Scientist: The target is a bacterial UspA domain-containing protein: MADIHPFISGRDAMYKSILLAAALQQWERYSVHALAAREVAAALAPHAKQLHVLSVYENDSARLPSSGLPAEMAAKLREQLIQETDRLMTEKLSEYVAPLVSQGVPVSKILRLGSPRHVIVEVASELEADLLVIGSHSKRGLFDIALGDTARHVSAHAPCMVLMVAPKK

The starting design is a 68-residue minibinder: MSKKEKKLREANSLFLLAAILKSEAQERAKALIESIQNGDDEDDEEIDKEIEEIEKELAETAKKKAAQ

Backbone model:
């Protein structure tokens, strides 16, 4: 019953801007946390004016082959690795977002290089998001250690309501 | 970080380096990633050997390009 919907009390209480933040891996599979968060965002999308999907990746320095490279070559190679990573992550984010596009609400894609805990809060503020739906970080896994540092930081500093999604077992 | 996650990160770095240095090695690196994702701990020795072989191949290519 009841029938209590404290944040959905009528059409006027619909979200203006939902931010979905998901940790995506460069390797072939999406994490169960990222998929669960997308399902929740899909269920909420009809009640939103705008959906933004953010993925933040860190610059884990790719390991260069053994020493002996001139500094100029090493710098050029590092730059190329960043560019290639960005290209692959852009593709990964587009594939992740594709099922959400059919929900009838505008969907934007945001890819950032940086620290997830800080960037998620920054983007939520910049977008004036009403609701932040957070996916887990595949690097740390929110549920491997109960709540990860990213989820804890985001919950404490986010400028809006935070919905943390746990996947089914 | 789990053992599997560490190896995936390492293999992904090899895939990216192959894309830049020697595109012929990309399929080998991709197959390695798939093997790690689908395997278990019993494959660790073979996975480590494959990582080393791809790394060696890419290191040789990088040295050649630096000499040009």
């Amino acid at each position: 019953m009841a029938d209590i919907h404290p944040f959905i009390s009528g059409r006027d209480a619909m979200y203006k801007s939902i931010l979905l933040a998901a940790a995506l891996q460069q390797w072939e599979r999406y994490s169960v946390h990222a998929l669960a968060a997308r399902e929740v965002a899909a269920a909420l999308a009809p009640h939103a004016k705008q959906l933004h999907v953010l993925s933040v990746y860190e610059n884990d320095s790719a390991r260069l082959p053994s020493s002996g490279l001139p500094a100029e070559m090493a710098a050029k190679l590092r730059e190329q690795l960043i560019q290639e990573t960005d290209r692959l992550m852009t593709e990964k984010l587009s594939e992740y977002v594709a099922p959400l596009v059919s929900q009838g609400v505008p969907v934007s894609k945001i890819l950032r290089l940086g620290s997830p805990r800080h960037v998620i809060v920054e983007v939520a503020s910049e977008l004036e998001a009403d609701l932040l739906v957070i996916g887990s970080h595949s690097k740390r896994g929110l549920f491997d250690i109960a709540l990860g540092d990213t989820a804890r930081h985001v919950s404490a500093h986010a400028p809006c309501m935070v919905l943390m999604v746990a996947p089914k077992k | 970080m789990s053992k599997k996650e560490k190896k995936l990160r390492e293999a992904n770095s090899l895939f990216l380096l192959a894309a830049i240095l020697k595109s012929e090695a990309q399929e080998r690196a991709k197959a390695l990633i798939e093997s790690i994702q689908n395997g278990d701990d019993e494959d660790d020795e073979e996975i480590d050997k494959e990582i080393e072989e791809i790394e060696k191949e890419l290191a040789e290519t990088a040295k050649k390009k630096a000499a040009q």

Where does it sit?

Colleague: Its first helix lies against target W27, D60 and P65 in loops, and L77, L81 and E84 in a helix. All structures and binding effects here come from computer prediction, not laboratory measurement.

Scientist: Any binding benefit from E24->K?

Colleague: Yes, a predicted benefit. This second-helix position has no steady target contact with either charge, so the cause may be indirect. Elsewhere, binder E10 gains target R63, L17 trades target L81 for L64, and L16 loses target E84. The mutation stays.

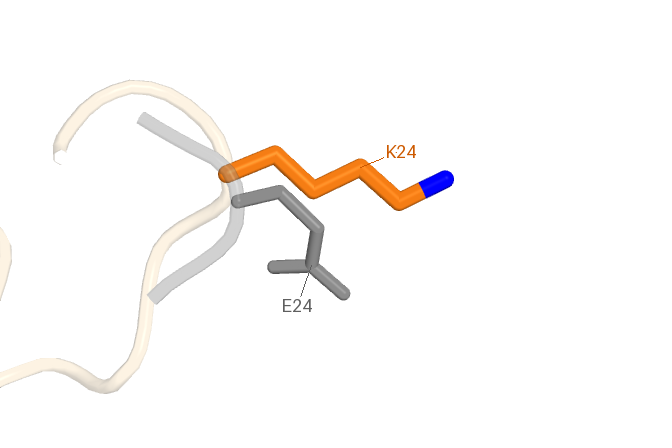
E24->K has no target residue close enough to draw; close-ups show old side chains gray, new ones orange and target residues blue. The close-ups each come from a single predicted structure, whose polar contacts are dashed; the text goes by what most predictions agree on, which may be fewer bonds.

Scientist: With K63->Q, would the complex be more or less stable?

Colleague: About equally stable, as modelled. Both side chains only graze the target loop around G68 from the third helix. Binder E10 loses a salt bridge to target R63, apparently at little cost. K63 stays.

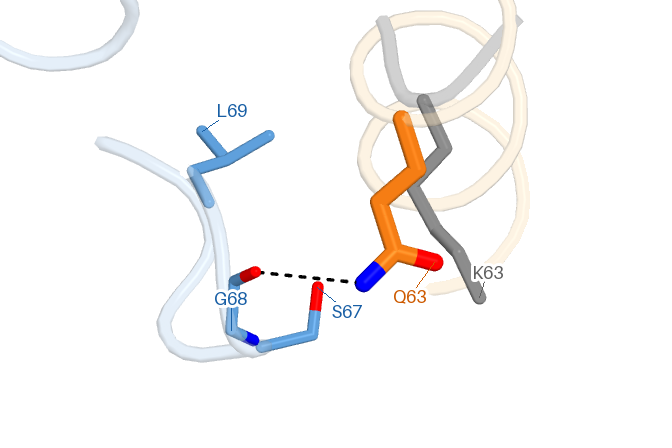
K63->Q beside target S67, G68 and L69.

Scientist: Does the E5->D/R9->M/N12->I/L21->H mutant hold on more tightly?

Colleague: Seemingly not; its predicted grip loosens greatly, with no reliable placement. Methionine cannot keep R9's salt bridge to target E58, nor isoleucine N12's hydrogen bond to target Q26. Those losses could matter, but four simultaneous mutations prevent assigning blame.

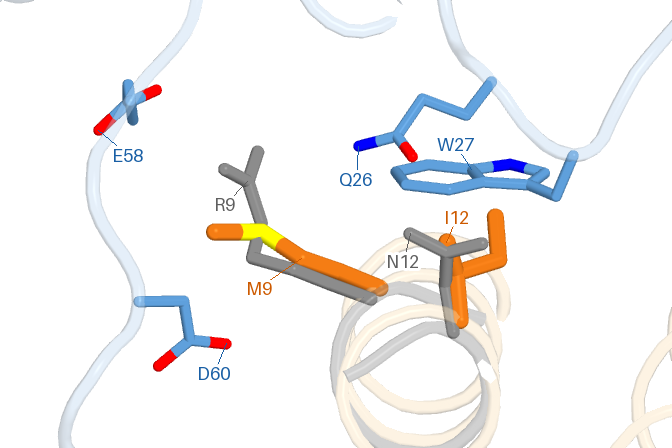
N12->I and R9->M overlaid on the earlier pose, with target Q26, W27, E58 and D60.

Scientist: After N12->E/L21->W/Q37->Y/A66->M, how well does it bind?

Colleague: Probably far less well, going by the prediction, and its position is uncertain. Previously, N12 hydrogen-bonds to target Q26, Q37 to target W27's backbone, and A66 rests on target M73. Added charge and bulk may disturb that fit.

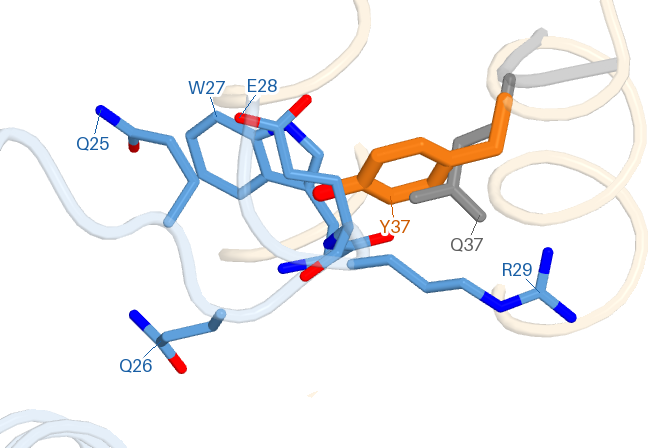
Q37->Y overlaid on the earlier pose, with target Q25 through R29.

Scientist: Could E5->D/E55->F/A62->K/A66->N boost binding?

Colleague: No, it is predicted to weaken binding greatly. F55 exchanges a salt bridge with target R63 for packing on target P65, S67 and L69. K62 moves from target L69 to M73 and L77, while N66 only brushes M73. The binder shifts and R9 leaves target W27, so the new packing may come at the expense of the original fit.

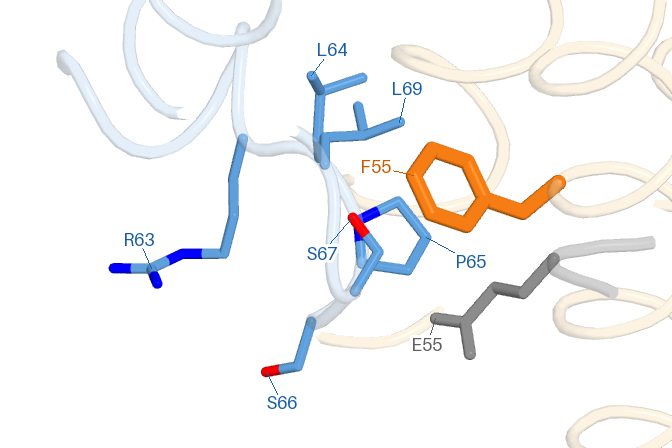
E55->F beside target R63, P65, S67 and L69.

Scientist: Up, down or flat: binding after R9->E?

Colleague: Down, in the prediction. This first-helix arginine packs on target W27 and D60 and pairs with target E58. Glutamate loses that salt bridge and brings a negative charge close to D60, suggesting that this acidic patch prefers a positive partner.

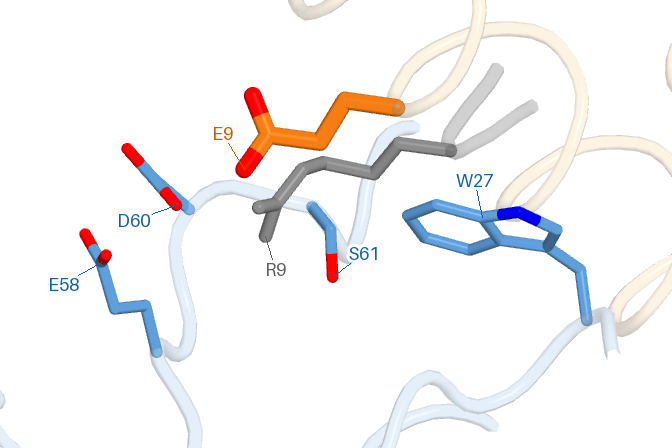
R9->E beside target W27, E58, D60 and S61.

Scientist: Does S13->V bring any benefit?

Colleague: Yes, a predicted gain. In the first helix, serine barely reaches target D60, R63 and L81; valine packs against all three and L64. A compact hydrophobic group plausibly fills that space better, even though binder E10 and E55 lose their salt bridges to target R63. It joins K24 in the best design so far.

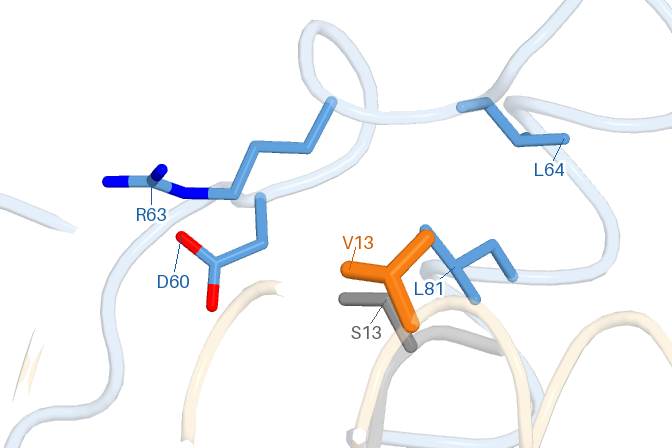
S13->V among target D60, R63, L64 and L81.

Scientist: Would E10->Y/L14->K/L21->M/K65->F make the complex more or less stable?

Colleague: Much less stable, as computed. M21 and F65 gain packing on target L77 and M73, respectively, and Y10 makes no steady contact. However, K14 nearly loses leucine's contact with target P65, and L17 leaves target L77. Weakened hydrophobic packing along the first helix may outweigh the gains.

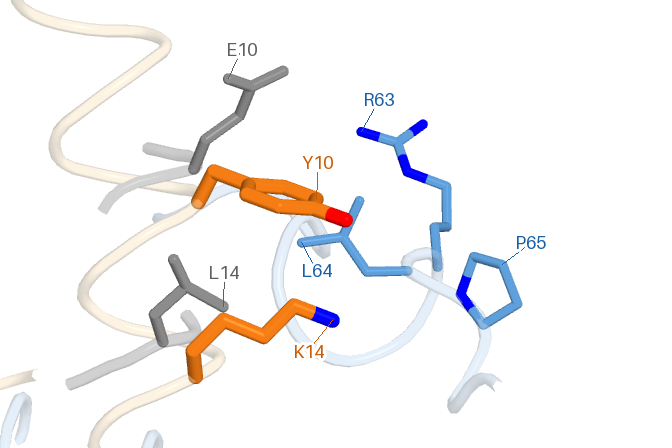
L14->K and E10->Y near target R63, L64 and P65.

Scientist: Is the grip tighter with E10->Q/L17->Y/E55->S/K63->V?

Colleague: Seemingly not; the predicted grip is far looser, and the model finds no convincing arrangement. L17 normally nestles among target L64, P65 and L77, and E55 also covers that proline. Tyrosine may crowd the space and serine fall short, though neither is isolated here.

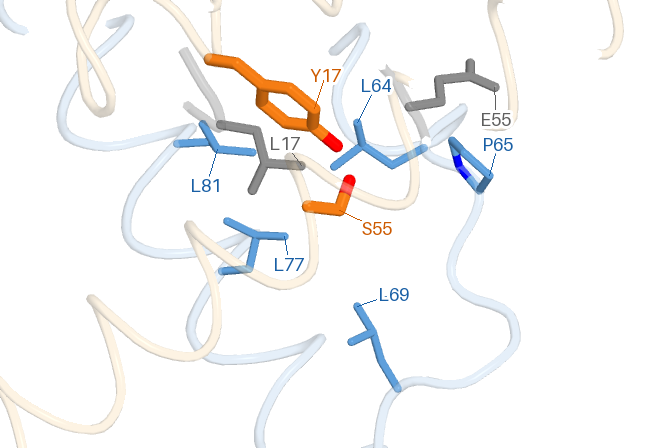
L17->Y and E55->S near target L64, P65, L69, L77 and L81.

Scientist: How well does it bind after R9->H?

Colleague: Probably far less well, as modelled. Arginine now bridges to both target E58 and D60 and packs on target W27 and R63. The shorter, mostly neutral histidine manages only a hydrogen bond to D60. The binder shifts, and V13, L14 and L17 each lose a contact, suggesting that arginine helps position the whole helix.

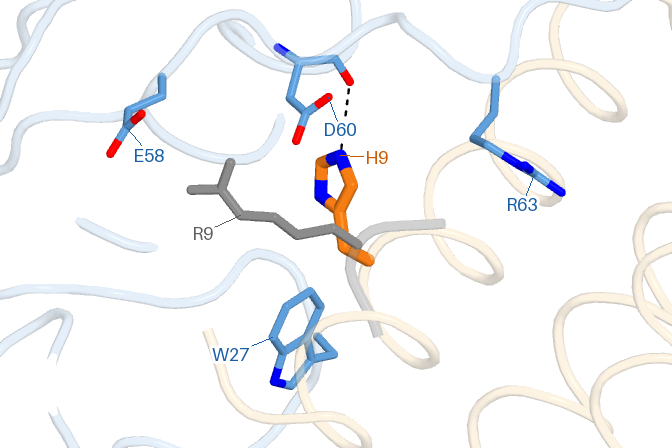
R9->H beside target W27, E58, D60 and R63.

Scientist: Could E10->R/V13->T/L16->V/Q37->Y strengthen binding?

Colleague: No, it is expected to weaken it. R10 hydrogen-bonds to target R63's backbone but brings like charges together. The more polar T13 keeps only target L81 of valine's partners, and Y37 loses the hydrogen bond to target W27. V16 adds target E84 and L88 in a shifted pose, which apparently doesn't compensate.

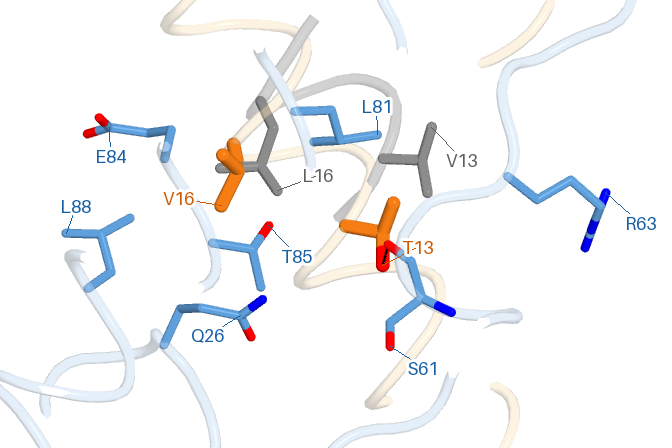
L16->V and V13->T near target R63, L81, E84 and L88.

Scientist: Binding after L16->Y: up, down or flat?

Colleague: Predicted sharply down, with no dependable docking position. This first-helix leucine packs on target L81. Since it is the only mutation, tyrosine is responsible, perhaps because its larger, polar-tipped ring doesn't fit against the target helix.

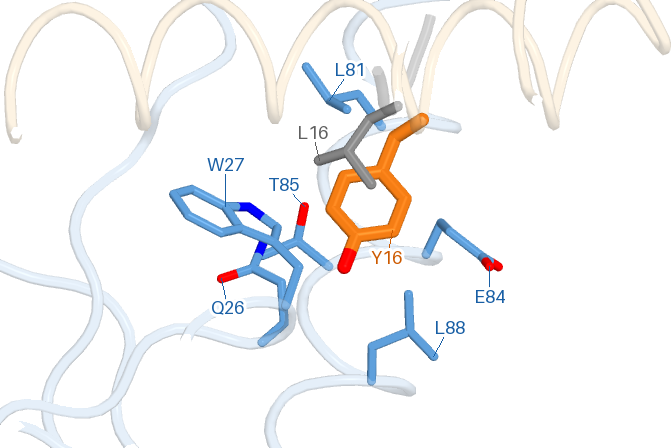
L16->Y near target W27, L81, E84 and L88.

Scientist: Any benefit from R9->K/I20->T/K63->L/A66->L?

Colleague: None. It's a large predicted liability, leaving the placement unresolved. Lysine retains the charge but lacks arginine's flat, hydrogen-bonding tip. Threonine makes position 20 more polar where isoleucine packs on target Q80 and L81, and L66 adds bulk by target M73. Any of these could contribute.

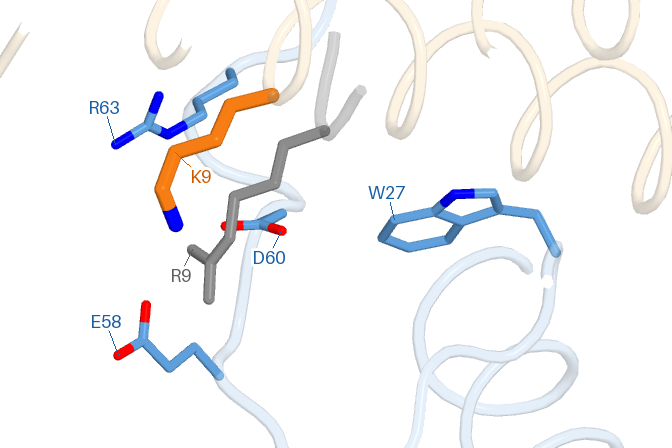
R9->K beside target W27, E58, D60 and R63.

Scientist: Is the complex more or less stable with L8->H/E10->D/Q37->N/A66->Y?

Colleague: Much less stable, according to the model. H8, D10 and Y66 form polar contacts with target E28, R63 and Q80, respectively. But positions 8 and 37 both release target W27, and the shifted binder loses packing at V13 and L14. The new bonds seem a poor exchange.

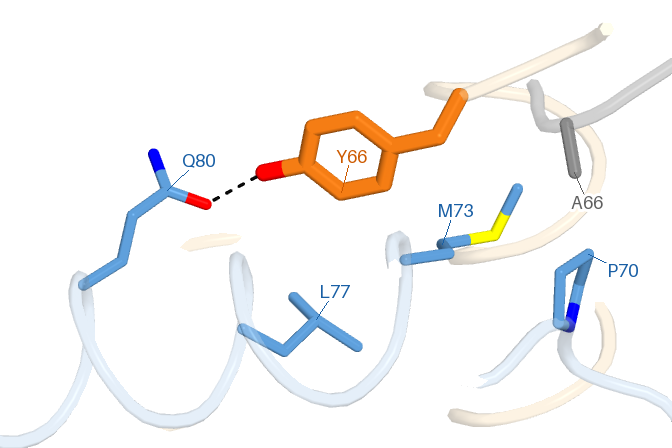
A66->Y beside target P70, M73, L77 and Q80.

Scientist: Does the K6->E/K7->R/A59->V/K65->Q mutant hold on more tightly?

Colleague: Seemingly yes, in the prediction. In the first helix, E6 forms a salt bridge with target R63, which lysine only grazed. In the third, V59 packs on target P65 and L69, where alanine had no steady contact. R7 and Q65 make no lasting contacts. The charge pairing and added packing are plausible causes, but neither is isolated. All four mutations carry forward.

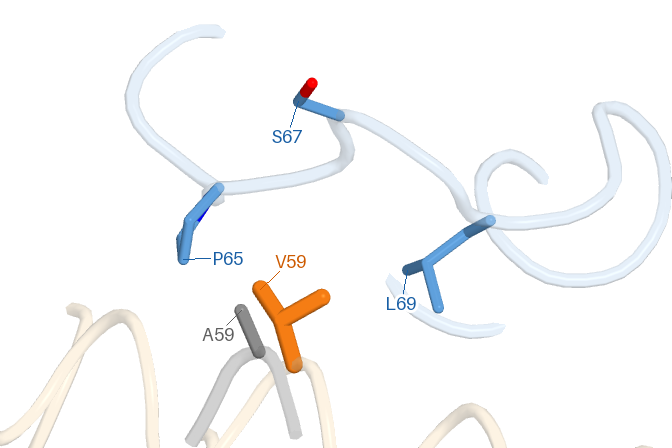
A59->V beside target P65, S67 and L69.

Scientist: And after R9->L, how well does it bind?

Colleague: Probably less well than before, as computed. Leucine packs only on target R63, giving up target W27 and the salt bridges to E58 and D60. Binder V13 and L17 lose contacts too. Hydrophobicity alone apparently cannot replace arginine's reach and charge, so R9 stays.

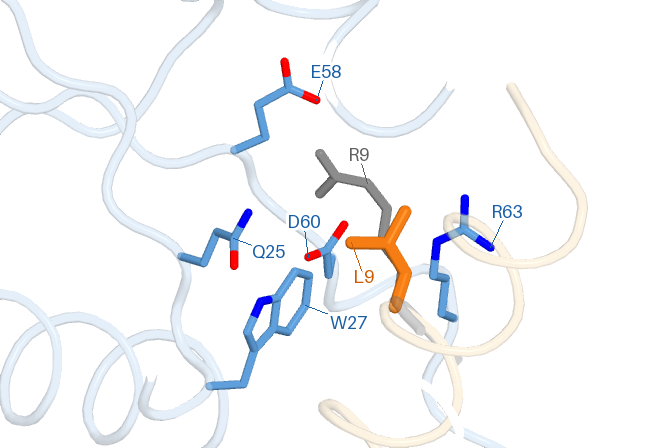
R9->L near target W27, E58, D60 and R63.

Scientist: Which design is best overall?

Colleague: The one carrying K6->E/K7->R/S13->V/E24->K/A59->V/K65->Q, with a confidently modelled interface and far better predicted binding than the start: MSKKEERLREANVLFLLAAILKSKAQERAKALIESIQNGDDEDDEEIDKEIEEIEKELVETAKKQAAQ

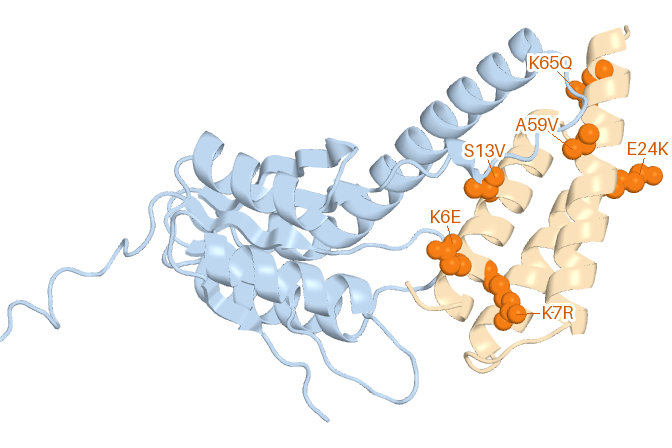
The final complex, with the target pale blue, the binder pale orange and side chains that differ from the start as orange spheres.

Scientist: So what does this target want from a binder?

Colleague: The predictions favor arginine at binder position 9, reaching target W27, E58 and D60, and compact hydrophobic valine at 13. Binder L14, L16, L17 and I20 continue that surface across target L64, P65, L77 and L81. Binder L8, N12 and Q37 surround target W27, with the two amides supplying hydrogen bonds. Glutamate at 6 and valine at 59 are favored as part of a group, and lysine at 24 for unclear reasons.

The predictions argue against glutamate, histidine or leucine at 9 and tyrosine at 16. Less certainly, they discourage making the hydrophobic face more polar, or adding bulky contacts at the edges while giving up the central ones.